Substitutions in a minibinder against a Nostocales FeoA domain protein

Target, the FeoA domain protein: MFTPFTIKGCSLELLKHGEQGIVAFCKIPDEKCRQELIAMGISVGTSITVKEKFPTFQIEVNNISFSIDKEIARVIYVRILDI

Starting binder, 94 residues: EQTVNGIVVRPEGDRVIVTHDKATLIITRQKVTLTVDGVTFTRKITIKPNIPLEVKVNKDGSLTGVATSLKTDTILEEMMFMFMDAVLSAELSN

A model of the two together, with the target as the first chain:
């Protein structure tokens, strides 16, 4: 017996203002990126809310706001939560 | 063969080919290959012969895959996730 899985999500960069996602995985390209994710407390299972996308990409993690580069937002893949 | 929102899922013998624009995902019982805009990513997997090799594109454009083992499912999920991100990225760029 197998249990199908369904992909509904995208990179964090593609979430809309006000959307929330649960981190599914991160495609970490280098040590600098890995340290930035650790510093923000971002790992698999972390809930992230996109606060603003312009003029800078701003997220909320564990009630703490961060401004991140689009390069970082591209490596974080999230499952989208319906609100 | 299924087609939803430009995503084509084509079963072909012992493999499934999923395409959208410049993104191609090829799943066999031994590997999964994702090509996006000429860049190729390959991961080794194992899908036992008794497990159906099925991928479905749903009406909402999402992909549903086969659950086989924790390690293989994780690899498939990541590769399918990256495929779906490429689909969305291409749509937003136009």

The site has two parts. Binder strand 8 pairs with the target's N-terminal strand through backbone hydrogen bonds to F5 and I7. Binder helix 1 covers the side chains of those two residues and continues across target C10, S11, L14, F25 and Y77, with target K8, K27 and R79 adding positive charge around the site. All structures and effects on binding here are computed, not measured. Each step is made on, and compared with, the working design, meaning the best so far.

Step 1. L76R is a large predicted loss for binding. Binder L76, in helix 1, rests against target F5, and the arginine variant cannot be placed on the target with confidence. A charged side chain probably makes a poor cover for this aromatic ring.

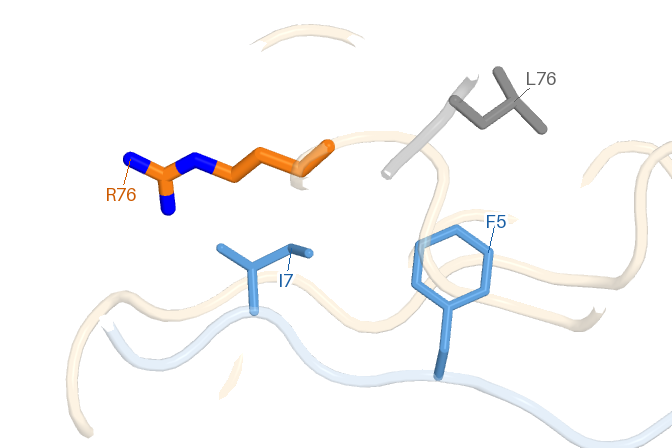
L76R laid onto the earlier design's pose near target F5 and I7, with the old side chain gray, the new one orange and target residues blue. Throughout, dashed lines are the polar contacts of just the one model drawn; the text follows the consensus of the predictions, so the two can differ.

Step 2. The N58S variant shows reduced binding in the prediction. Binder N58, in strand 7, only grazes target T6, yet the variant has no reliable pose. So small a contact does not explain the loss.

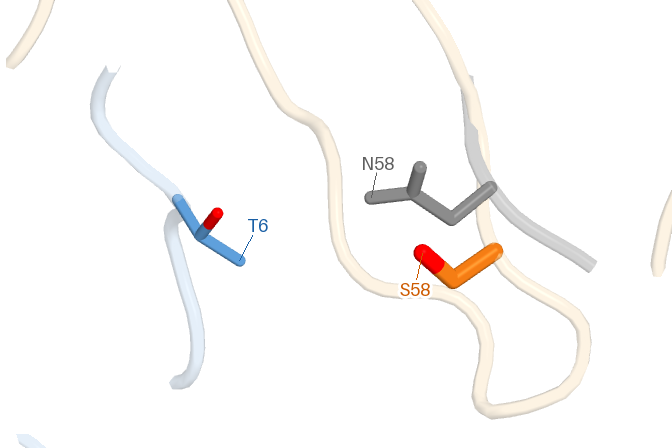
N58S beside target T6.

Step 3. Predicted consequence of F41E, M82E and D85G together: greatly weakened binding. Binder F41, in strand 6, lies against target K27. In helix 1, M82 touches target F25, K27 and Y77, while D85 hydrogen-bonds to both the backbone and side chain of target S11. The variant's placement is uncertain. Glycine cannot supply the aspartate's hydrogen bonds, a plausible cost, but the three effects cannot be separated.

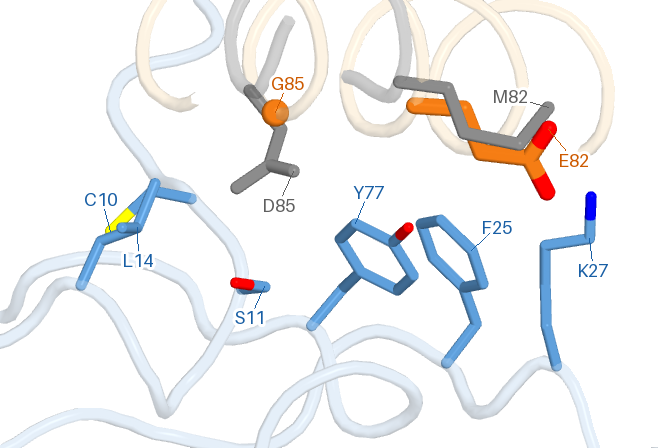
M82E and D85G with target C10, S11, L14, F25, K27 and Y77.

Step 4. G65V on the binder: predicted binding down against the working design. Binder G65, in strand 8, shares a backbone hydrogen bond with target F5. With valine, no dependable complex emerges, perhaps because a branched side chain crowds the paired strands.

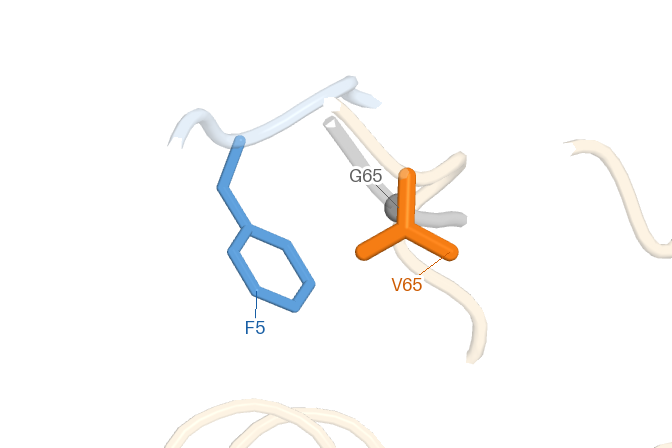
G65V beside target F5.

Step 5. Carrying G65R, the binder is predicted to form a weaker interaction than the working design does. The pose is again uncertain, and with it the backbone bond to target F5. That nonpolar and charged replacements both lose suggests a shortage of room at this position.

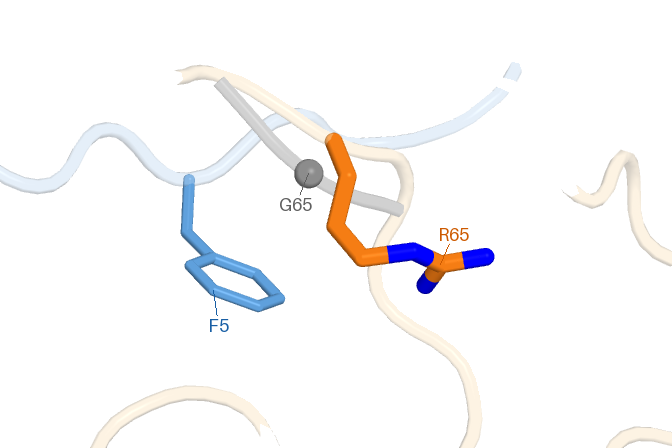
G65R beside target F5.

Step 6. The S89R variant is expected to bind more tightly than the working design. Binder S89, in helix 1, hardly reaches target L14. Arginine lies against that leucine, hydrogen-bonds to target S11 and forms a salt bridge with target E13. These gains apparently outweigh the nearby positive charge of target R74. S89R enters the working design.

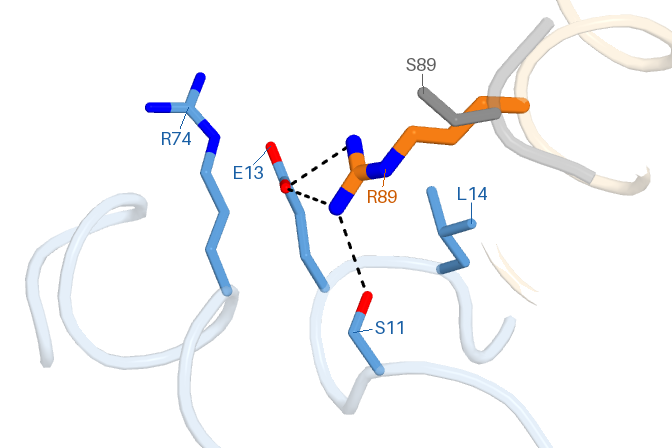
S89R with target S11, E13, L14 and R74.

Step 7. The combination of T68L, E78L and D85Y is a large predicted loss. Binder loop residue T68 brushes target F2, helix residue E78 contacts target F25, and D85 holds target S11. The variant has no trustworthy pose. Tyrosine may be too bulky for the aspartate's polar site, though no substitution is isolated here.

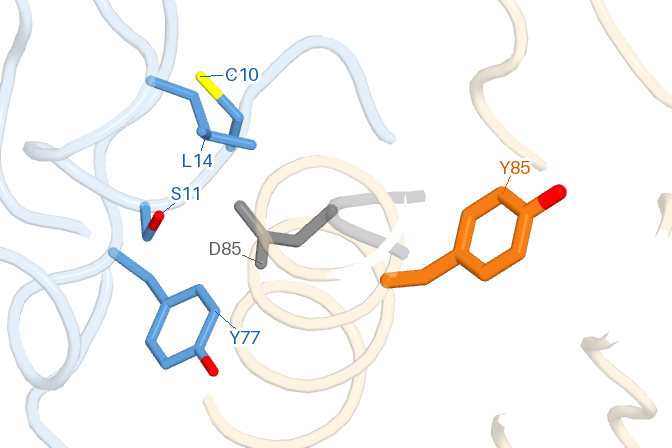
D85Y laid onto the earlier design's pose, with target C10, S11, L14 and Y77.

Step 8. The L63I variant shows essentially unchanged computed binding. This strand 8 position keeps its backbone hydrogen bond with target I7, which probably explains the tolerance. Isoleucine adds packing against I7 and binder A67 reaches target P4, but binder D60 loses its salt bridge to target K8 and binder M84 leaves I7. The working design keeps L63.

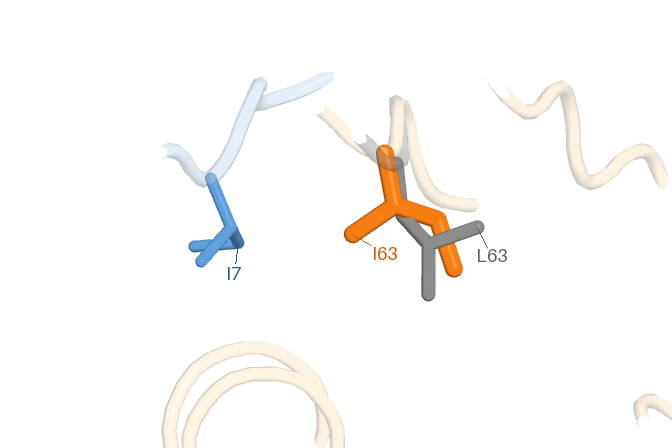
L63I beside target I7.

Step 9. Modelled consequence of R89M: weakened binding. Methionine still covers target L14 but gives up the hydrogen bond to target S11 and the salt bridge to target E13. In this background, the arginine's polar tip appears to add something that nonpolar contact alone does not.

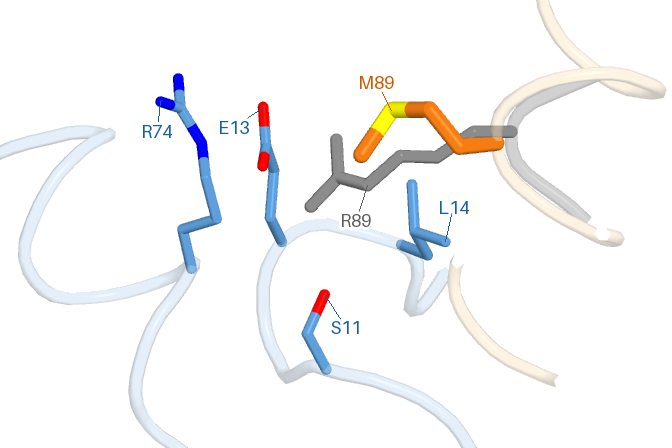
R89M with target S11, E13, L14 and R74.

Step 10. L63F, D85A and R89M on the binder: predicted binding sharply down. The original residues pair with target I7 and make the polar contacts to target S11 and E13, and the variant cannot be placed reliably. Removing both side chains that hydrogen-bond to S11 may be costly, but the larger ring in strand 8 could also contribute.

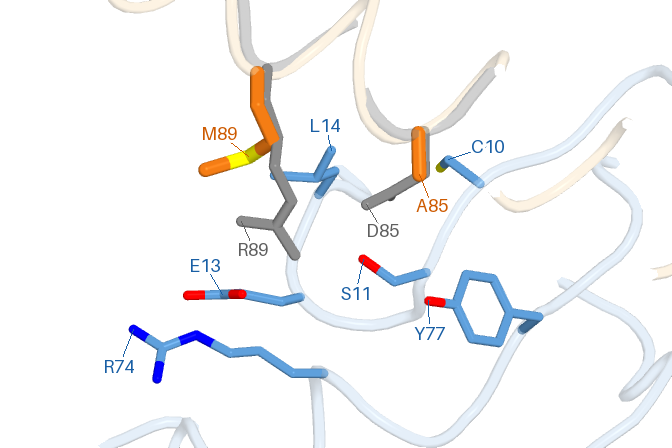
R89M and D85A laid onto the earlier design's pose, with target C10, S11, E13, L14, R74 and Y77.

Step 11. With M82G, the binder forms a weaker modelled interaction. In the working design, M82 sits against target K27 and Y77. Glycine makes no lasting contact, and binder D85 also loses its packing against target S11. The missing side chain is the likely cause, and glycine may loosen the helix as well.

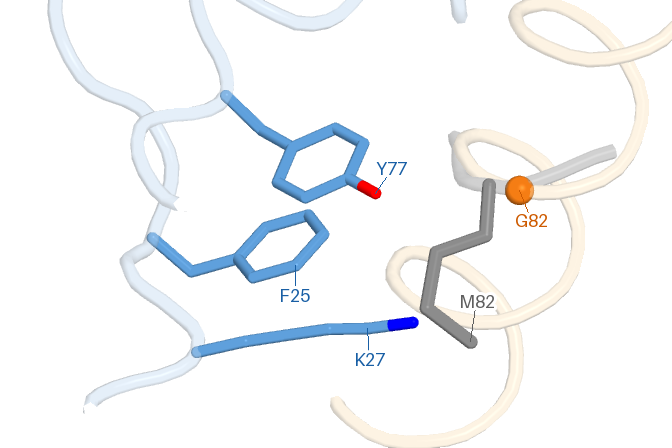
M82G with target F25, K27 and Y77.

Step 12. The E78D variant is expected to bind less tightly than the working design. Both acids touch target F25, but with the shorter one, binder F81 loses contact with target Y77. Since charge is conserved, side-chain length or aspartate's lower helix propensity may be responsible.

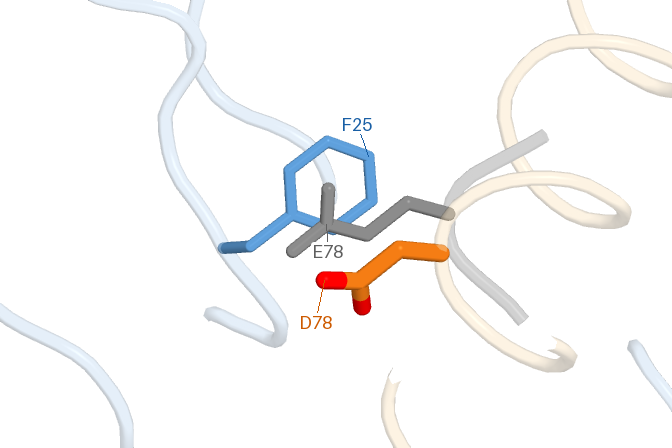
E78D beside target F25.

Step 13. Together, D60P, E77R and R89M are a large predicted loss. Each removes a salt-bridging side chain: binder loop residue D60 pairs with target K8, E77 with target R79, and R89 with target E13. E77 also lies over target F5 and I7. No convincing pose remains. An arginine facing R79 could be repelled, but its share of the loss is unknown.

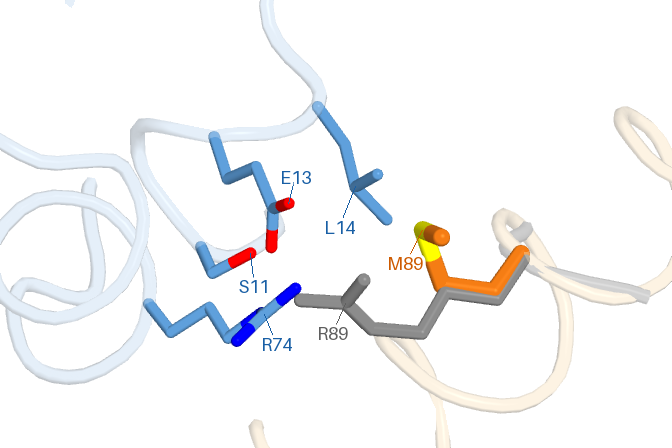
R89M laid onto the earlier design's pose, with target S11, E13, L14 and R74.

Step 14. The T68S variant shows about the same predicted binding. Both side chains only skim target F2 from a binder loop, so threonine's methyl group seems to matter little. The working design keeps T68.

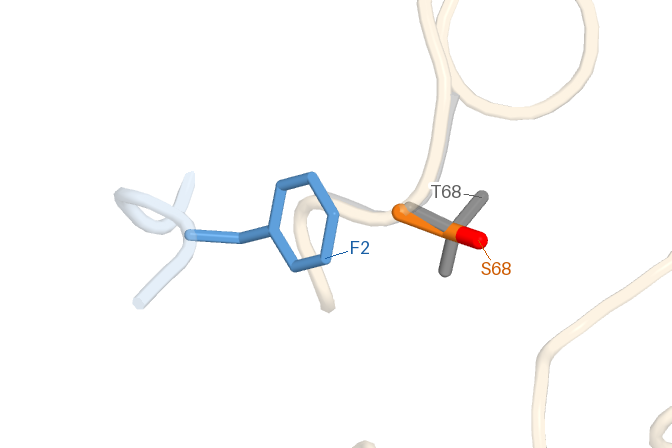
T68S beside target F2.

Step 15. Computed consequence of L88R: strengthened binding. Binder L88, in helix 1, contacts target C10 and L14. Arginine keeps both contacts and adds a hydrogen bond to the L14 backbone and a salt bridge to target E19, although target K16 is close. Binder L92 gains contact with L14, while binder R89 loses its bond to target S11. Arginine's aliphatic stem probably stands in for leucine as its tip reaches polar partners. L88R is carried forward.

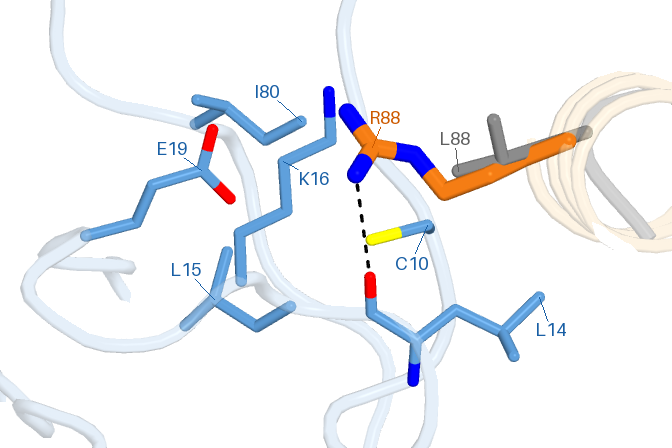
L88R with target C10, L14, L15, K16, E19 and I80.

Step 16. D73Q on the binder: predicted binding far up against the working design. This helix 1 position touches target F5 before and after. Elsewhere, binder P52 and V66 gain contact with target F2 as binder A67 loses it, and V66 also meets target P4. A longer, neutral side chain may suit F5 better than a carboxylate and let the target's N-terminus settle against the binder. D73Q joins the working design.

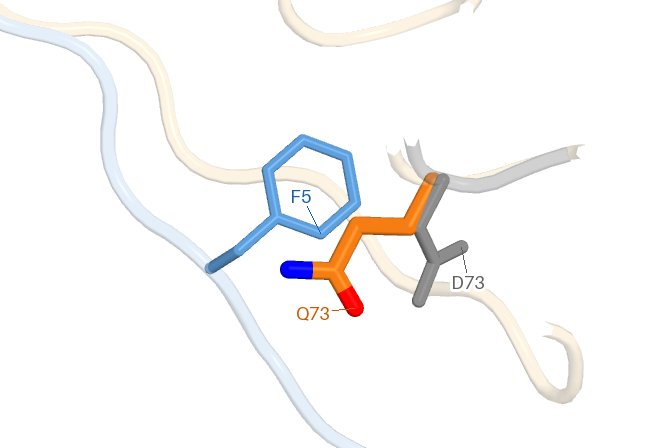
D73Q beside target F5.

Step 17. Carrying R88A, the binder makes a weaker predicted interaction. Alanine scarcely reaches target L14 and loses the hydrogen bond to its backbone, the contact with target C10 and the salt bridge to target E19. Binder D85 and L92 also come away from C10 and L14, respectively. The position appears to need reach, and R88 stays.

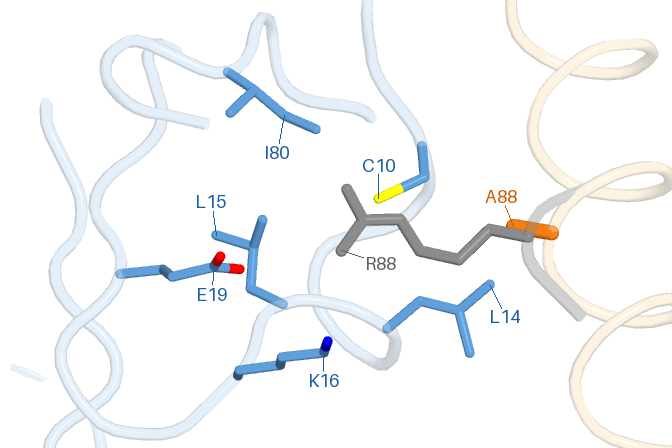
R88A with target C10, L14, L15, K16, E19 and I80.

Step 18. The variant with F41E, T64H and R89M is expected to bind more tightly than the working design. Binder F41 by now has no stable target contact, whereas glutamate forms a salt bridge with target K27. In strand 8, T64H trades a hydrogen bond to target T6 for light contact with target P4, F5 and T6. Binder M89 stays on target L14, giving up the salt bridge to target E13 but also the like charge near target R74. The K27 bridge may drive the gain, and R89 may matter less than in step 9 now that its S11 bond is gone, but neither idea is tested alone. All three substitutions are kept.

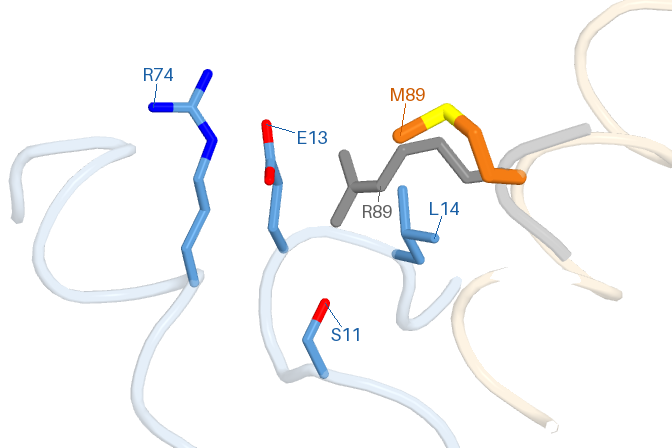
R89M with target S11, E13, L14 and R74.

The best design is that of step 18, which differs from the start by F41E, T64H, D73Q, L88R and S89M. It is predicted to bind far better than the start, with a confidently modelled interface.

Final binder: EQTVNGIVVRPEGDRVIVTHDKATLIITRQKVTLTVDGVTETRKITIKPNIPLEVKVNKDGSLHGVATSLKTQTILEEMMFMFMDAVRMAELSN

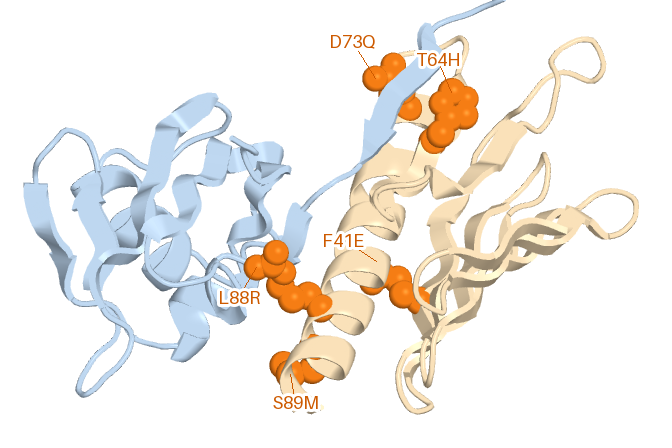
The final complex, with the target pale blue, the binder pale orange and side chains that differ from the start as orange spheres.

For this target, the predictions favor a binder strand whose backbone at 63, 65 and 67 pairs with target I7, F5 and T3, with glycine at 65. Beside it, they favor a helix with nonpolar L76, M80, F81 and M82 over target F5, I7, F25 and Y77, though 80 and 81 are never varied. Glutamine is strongly preferred to aspartate at binder position 73, and glutamate does better than aspartate at 78.

Around this core, the predictions favor matched polar partners, most clearly binder R88 reaching across target L14 to E19. Binder D85 on target S11 and the salt bridges from binder E41, D60 and E77 to target K27, K8 and R79 fit the same picture, but these residues change only in combinations. Binder position 89 suits a long side chain on target L14, with arginine ahead of methionine when compared alone. Conservative changes at 63 and 68 are tolerated. The predictions disfavor arginine at 76, bulk at 65 and truncation at 82 or 88, and every combination that replaces D85 fares far worse.